Target, a pyridoxamine 5'-phosphate oxidase from Frankiaceae: MSTSTSDAVSADLSLTRNYVRDGKVMQIATLAESGEPVVCNLWYASSFEPDRLLFISRPDRVHCRNIRTDKRVAGAVLTIELDGLGQEVQGVSFAGTARQVPEASAGDLLPIYHQRWPQGSALANVELMRADPDAHRLYEVRVHRWILFDEVNHPDDPRRVIELTPTR

Starting minibinder, 73 residues: MDYGKLTAEEFAQAAREAGKAAEMWDAAPDMAALFLYIQTDKREDLSDEEKDLIKRAIEEAFGPLIEKYRASQ

Modelled complex:
């Protein structure tokens, strides 16, 4: 009995989504107007179908300004603690597009972030967004590609690319 | 988080955790504290003593942060 290609892709996606669900901080790259990549670390929440990463930030931060002029982003979530050289590596990287979630629809997505990070409920909410133009806003990365790198589950072929079908 | 359903002690603990997150994430602590005071005042089911417990937790969690935040403006 052999595993079909469709089964392998579905298993890779399920494993990737589990790693992303459990992750806490992502490294995300944005593009400055000059084209220079800028990397920052962000606590995130995830949801799937469609696959998205959510974060809160003040809109005047460098990565937020970058997203306004060029929505393309890439990044990584590390899924294991690193002990030393030679360790089998597990990690997920991604490519997608980022946007500030419009205030009118932020109330639909904020609960996802608040459920993951209840501490953020008083820091980013519709009431504060309405009252303070500098208050934290909600940002959404819509992921179009995952790259699973998993030497534990796939020692012979660890780099697995998952292109996501665009959603409406 | 539904502040309308928390006990006074749960609310006070949530305020303390929000204060630590506000520092970590560089949020505007004066606006966050104001939001929590408003949520506390909406709790018509809580006694004055219970509301005071929550308000003291907000003050302890956010008071120093507000002073630091305003000095940096």
């Amino acid at each position: 009995m052999s595993t079909s290609t469709s089964d392998a892709v579905s298993a890779d996606l399920s494993l990737t989504r589990n790693y992303v669900r459990d992750g806490k901080v992502m490294q995300i790259a944005t593009l400055a107007e000059s084209g220079e990549p800028v990397v920052c670390n962000l606590w995130y929440a995830s949801s799937f179908e469609p696959d998205r990463l959510l974060f809160i930030s003040r809109p005047d931060r460098v990565h937020c300004r970058n997203i306004r002029t060029d929505k393309r982003v890439a990044g990584a979530v590390l899924t294991i603690e690193l002990d030393g050289l030679g360790q089998e590596v597990q990690g997920v990287s991604f490519a997608g597009t980022a946007r500030q979630v419009p205030e009118a629809s932020a109330g639909d997505l904020l609960p996802i972030y608040h459920q993951r990070w209840p501490q953020g409920s008083a820091l980013a909410n519709v009431e504060l967004m309405r009252a303070d133009p500098d208050a934290h806003r909600l940002y959404e990365v819509r992921v179009h590609r995952w790259i699973l790198f998993d030497e534990v589950n796939h020692p012979d072929d660890p780099r697995r690319v998952i292109e996501l079908t665009p959603t409406r | 988080m539904d502040y309308g359903k928390l006990t006074a002690e749960e609310f006070a603990q949530a305020a303390r955790e929000a204060g630590k997150a506000a520092e970590m994430w560089d949020a505007a602590p004066d606006m966050a504290a104001l939001f929590l005071y408003i949520q506390t005042d909406k709790r018509e089911d809580l006694s004055d003593e219970e509301k005071d417990l929550i308000k003291r937790a907000i003050e302890e969690a956010f008071g120093p942060l507000i002073e630091k935040y305003r000095a940096s403006q």

The target site combined a largely helical stretch from P118 to L128, hydrophobic strand residues W43 and I56, and loops carrying R58, R61 and D132. The binder met it with its first two helices, the loop between them and its N-terminus. All structures, and every verdict on whether binding rose, fell or held, were computed rather than measured.

## Variant 1: A21L, M31N

Replacing A21 in helix 1 with leucine and M31 in helix 2 with asparagine made predicted affinity far lower than at the start. A21 had rested against target Q119, and M31 against target L128 and D132. The variant could not be placed reliably, so crowding by leucine and lost hydrophobic contact with asparagine are only possibilities.

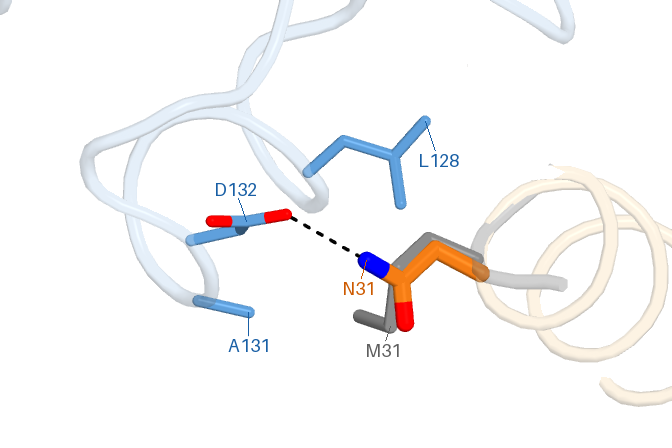
M31N beside target L128, A131 and D132, with the old side chain gray, the new one orange and target residues blue. Only one of the repeated predictions is pictured each time, with dashes for its possible hydrogen bonds; the text counts only contacts that most of the models share.

## Variant 2: M1E, Y3Q, M31L

This combination ranked far below the starting design. The binder's N-terminal M1 and Y3 had covered target P118 and S121, and more polar side chains may have suited that surface poorly. No dependable complex emerged, and the effect of M31L could not be separated.

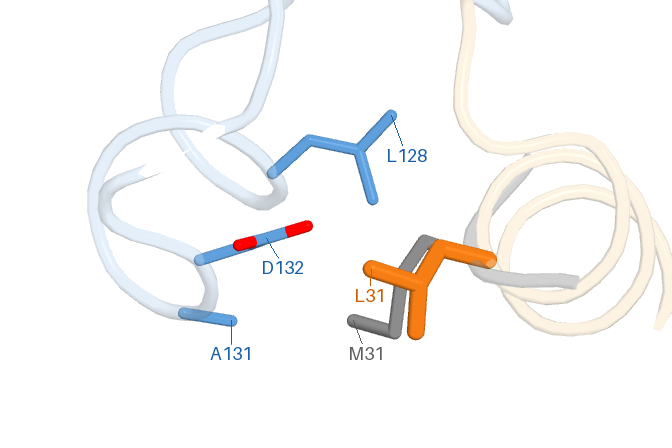
M31L overlaid on the earlier pose, with target L128, A131 and D132.

## Variant 3: Y3Q, D26G, L36V

With these replacements the design was much less likely to bind, by the model. Glycine removed the loop carboxylate that had paired with target R58 and R61, while the other changes altered contacts with target S121 and A122. Any could have mattered, since the new arrangement was uncertain.

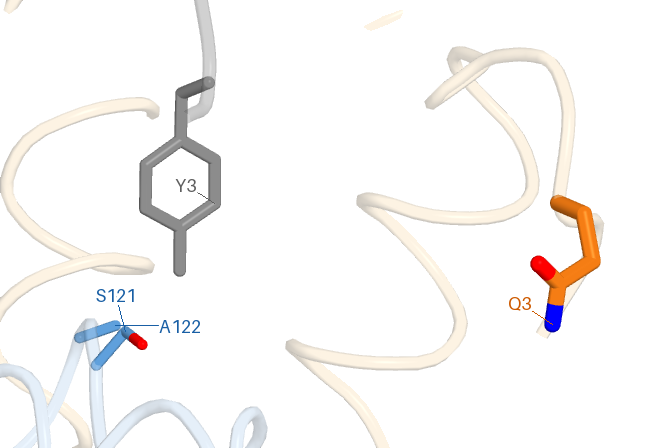
Y3Q overlaid on the earlier pose, with target S121 and A122.

## Variant 4: E17D, A22M

The modelled interaction got much weaker with E17D and A22M in helix 1. The original residues had only grazed target Q119 and L123, respectively. Methionine may have lacked room, but such light contacts and an unreliable new pose did not explain the loss.

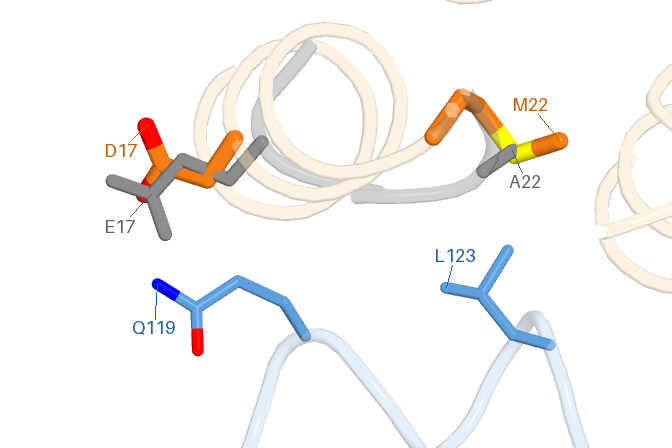
A22M and E17D with target Q119 and L123.

## Variant 5: M1N, E17L, A18Y

Combining M1N with E17L and A18Y in helix 1 gave a far poorer predicted binder. A18 had brushed target Q119, A122 and L123, where tyrosine might be too bulky, and M1N removed the side chain lying against target P118. No convincing placement was available to distinguish these explanations.

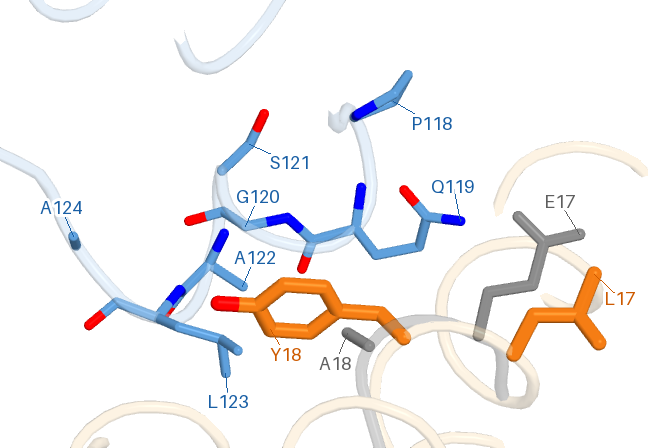
A18Y and E17L overlaid on the earlier pose, with target residues P118 through A124.

## Variant 6: M1H

M1H alone lowered predicted affinity sharply. Methionine had lain against target P118, with a backbone hydrogen bond to target S121. Although the new geometry was unresolved, this isolated change suggested that a flexible, nonpolar chain suited the proline ring better than histidine did.

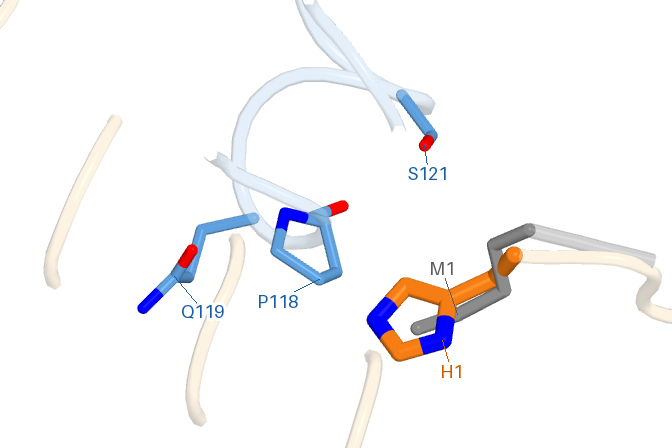
M1H overlaid on the earlier pose, with target P118, Q119 and S121.

## Variant 7: M1F, M24L

Together, M1F and M24L ranked far lower than the start. The methionines, at the N-terminus and in helix 1, had touched target P118 and W43, respectively. Both replacements were hydrophobic, yet the binder found no clear position, suggesting that shape or flexibility also mattered at one or both sites.

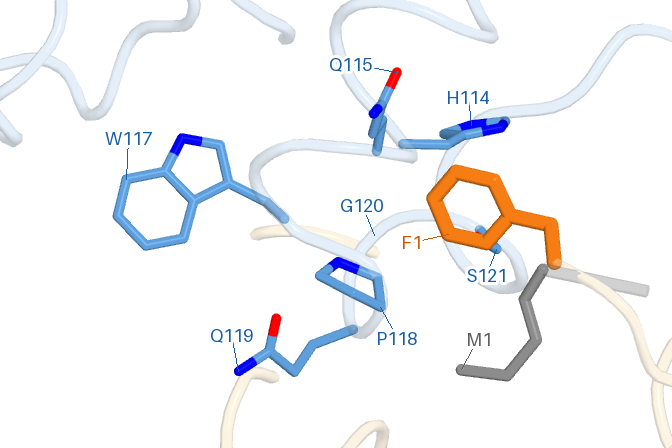
M1F overlaid on the earlier pose, with target residues including W117, P118 and S121.

## Variant 8: Y3I, M31L

Pairing Y3I with M31L greatly weakened the modelled interaction. Isoleucine removed the aromatic ring beside target S121, whereas leucine kept a hydrophobic group available for target L128. Losing the ring was a plausible cause, though neither change was isolated and the pose was doubtful.

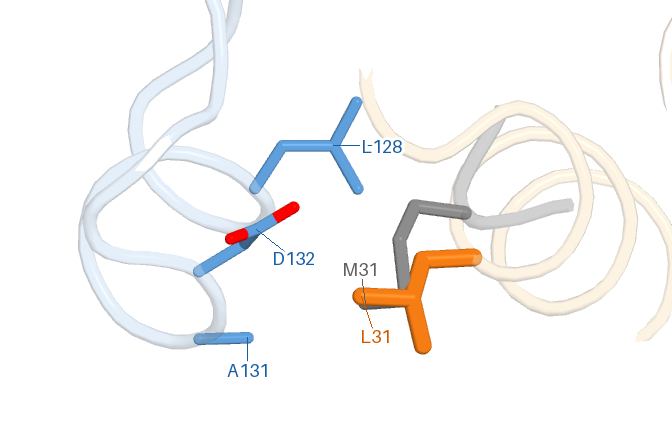
M31L overlaid on the earlier pose, with target L128, A131 and D132.

## Variant 9: W25L, F35N

Predicted affinity fell steeply with W25L and F35N. From helix 1, W25 had reached target W43, I56, Y113, W117 and L123. From helix 2, F35 had covered target A122, N125, E127 and L128. Shrinking both and making one polar may have sacrificed too much buried surface, but no trustworthy structure confirmed this.

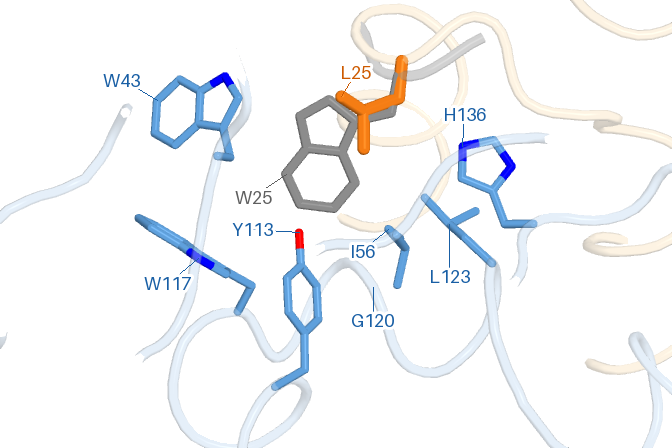
W25L overlaid on the earlier pose, with target residues including W43, I56, L123 and H136.

## Variant 10: W25Y, D26E

The W25Y and D26E pair produced a poorer predicted binder than the start. Tyrosine kept an aromatic ring for the patch around target I56, and glutamate kept the charge for target R58 and R61. Their altered shape or reach may have been unsuitable, although the new contacts remained uncertain.

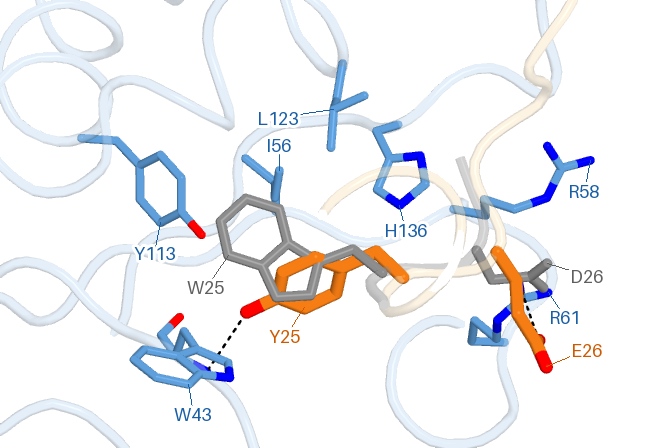
W25Y and D26E with target residues including W43, I56, R58 and R61.

## Variant 11: A28R

A28R, in the loop between helices 1 and 2, raised predicted affinity. Alanine had made no lasting contact, whereas arginine lay against target R58 and formed a salt bridge with target D132. These gains apparently outweighed the loss of binder D26's salt bridge to R58. This became the best design so far.

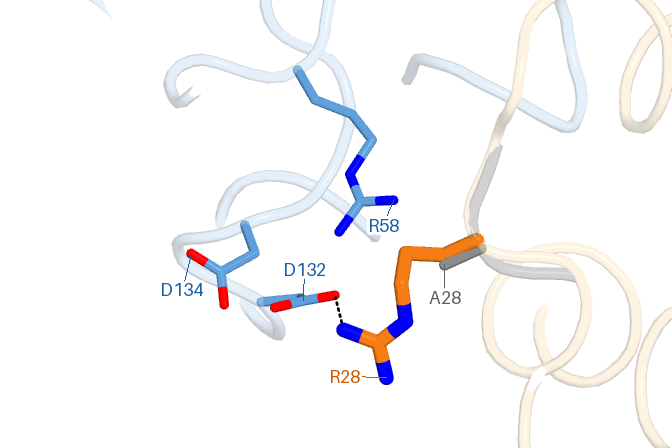
A28R with target R58, D132 and D134.

## Variant 12: W25I, R28K, K42Y

Added to the A28R design, these replacements made binding far less likely, by the model. Isoleucine, branched near the backbone, may have fitted poorly beside target I56, or lysine may not have reproduced arginine's pairing with target D132. K42 in helix 2 had no persistent target contact. An ill-defined complex left the cause open.

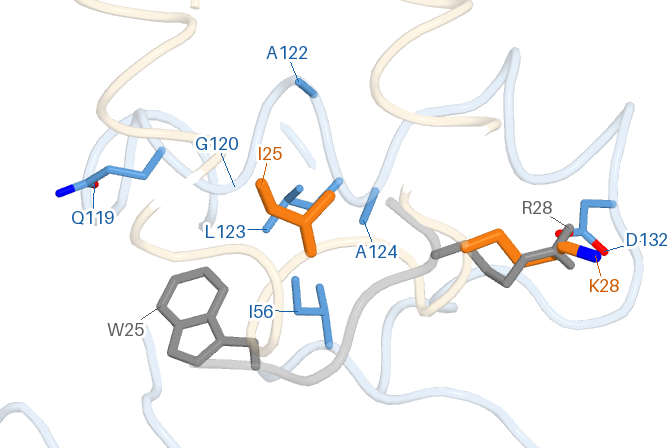
W25I and R28K overlaid on the earlier pose, with target residues including I56, L123 and D132.

## Variant 13: A14H, A32V

The modelled interaction got stronger when A14H and A32V joined A28R. In helix 1, histidine reached target Q119, where alanine had made no steady contact. In helix 2, valine turned glancing contacts with target A122 and L123 into close ones. Either or both may have helped by filling spare space.

Elsewhere, binder Y3 gained a hydrogen bond to the backbone of target A122, and binder D26 a backbone hydrogen bond with target R58. Binder A21 shifted from target Q119 to L123, while binder A22 lost its contact with L123 and M1 its hydrogen bond to target S121. Both replacements were carried forward.

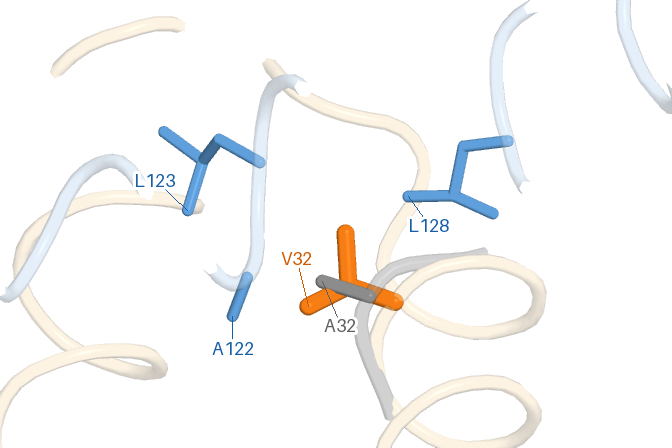
A32V with target A122, L123 and L128.

## Variant 14: A18G

A18G ranked lower than the best design so far. Alanine had skimmed target Q119, A122 and L123, and glycine retained only a faint touch on L123. The missing methyl group, or glycine's tendency to destabilize helices, could explain the decline.

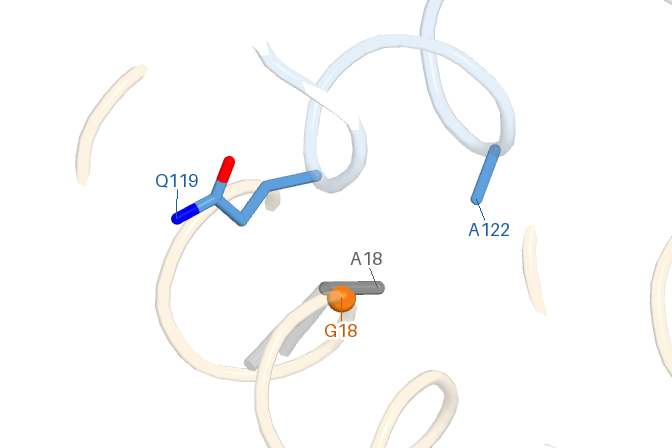
A18G with target Q119 and A122.

## Variant 15: H14Y, M31F

H14Y with M31F gave a much poorer predicted binder than variant 13. Tyrosine kept contact with target Q119, added P118 and A122, and hydrogen bonded to the backbones of the added pair. However, binder position 31 exchanged target L128 for D132, a less natural partner for a nonpolar ring.

Binder A21 also lost target L123, D26 lost a re-formed salt bridge to target R58, and Y3 traded close contact with target S121 for a hydrogen bond. The local gains apparently did not offset these wider changes.

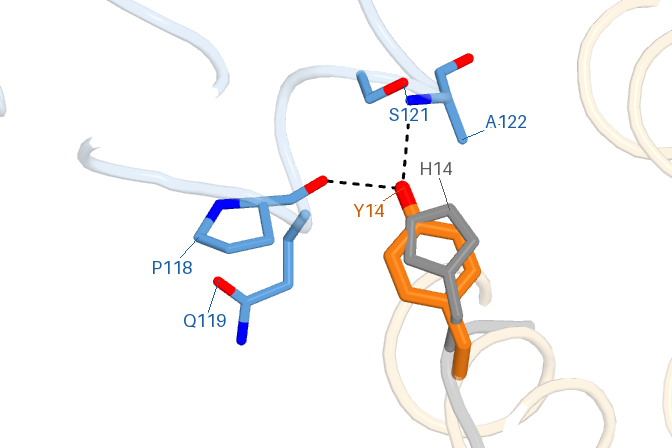
H14Y with target P118, Q119, S121 and A122.

## Variant 16: Y3F, R28Y, F35L

Predicted affinity was far lower with these replacements than for variant 13. Y3F removed the hydroxyl that presumably bonded to target A122, R28Y removed a positive charge by then only lightly touching target D132, and F35L reduced the side chain beside target N125, E127 and L128. The binding mode was unclear, and no single cause could be assigned.

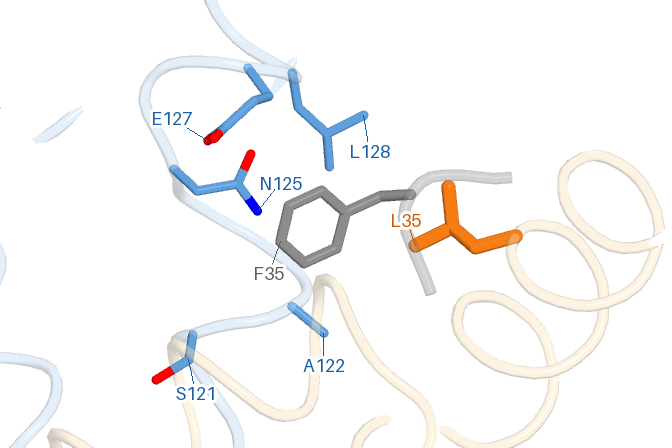
F35L overlaid on the earlier pose, with target S121, A122, N125, E127 and L128.

## Variant 17: W25L, M31L, I58T

With W25L, M31L and I58T, the design ranked higher than variant 13, and all three were kept. Binder L25 gave up target W43 but retained I56 and L123 and regained a backbone hydrogen bond to target H136. Binder L31 kept target L128 and added D132 and A135. Position 58, in binder helix 3, made no regular contact before or after. Meanwhile, binder A22 returned to target L123, and R28 settled against target R58 and D134.

Both leucines had appeared in much poorer variants, so those results may have reflected the accompanying replacements or the earlier background. Here too, no replacement could be credited alone.

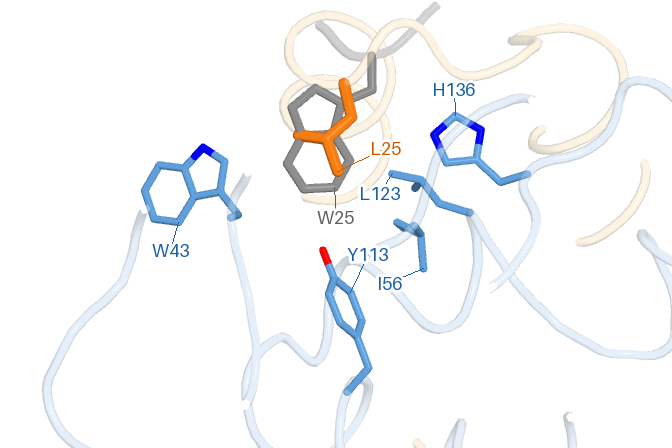
W25L with target W43, I56, Y113, L123 and H136.

## What the predictions favored

Variant 17 was best overall and ranked far above the start, carrying A14H, W25L, A28R, M31L, A32V and I58T: MDYGKLTAEEFAQHAREAGKAAEMLDARPDLVALFLYIQTDKREDLSDEEKDLIKRATEEAFGPLIEKYRASQ

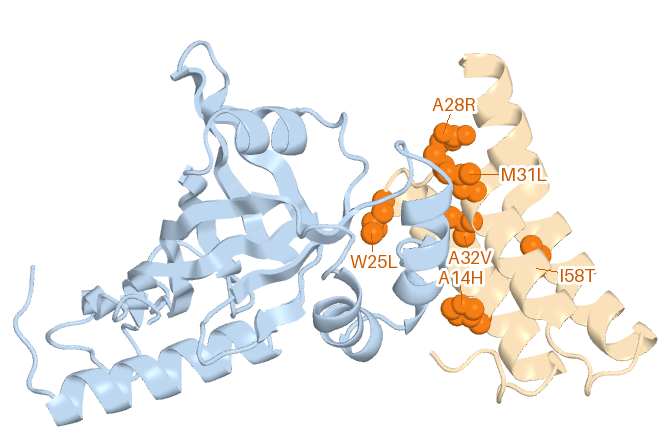
The final complex, with the target pale blue, the binder pale orange and side chains that differ from the start as orange spheres.

The predictions favored nonpolar coverage of target A122, L123 and L128, supplied by binder A21, A22, L25, A27, L31, V32, F35 and L36, with L25 also reaching target I56. Leucine sufficed at binder positions 25 and 31, alongside valine at 32 and phenylalanine at 35. At one edge, binder M1, Y3 and H14 offered a flexible nonpolar chain, a hydrogen-bonding aromatic ring and a small polar ring to the target's P118–A122 stretch. In the binder's loop, acidic D26 complemented target R58 and R61, and basic R28 complemented target D132 and D134.

The clearest things to avoid were histidine at binder position 1 and glycine at 18, each tested alone. With less certainty, because they came in combinations, the predictions also disfavored replacing binder Y3, D26 or F35, adding bulk at 18, 21 or 22, and placing asparagine or phenylalanine at 31.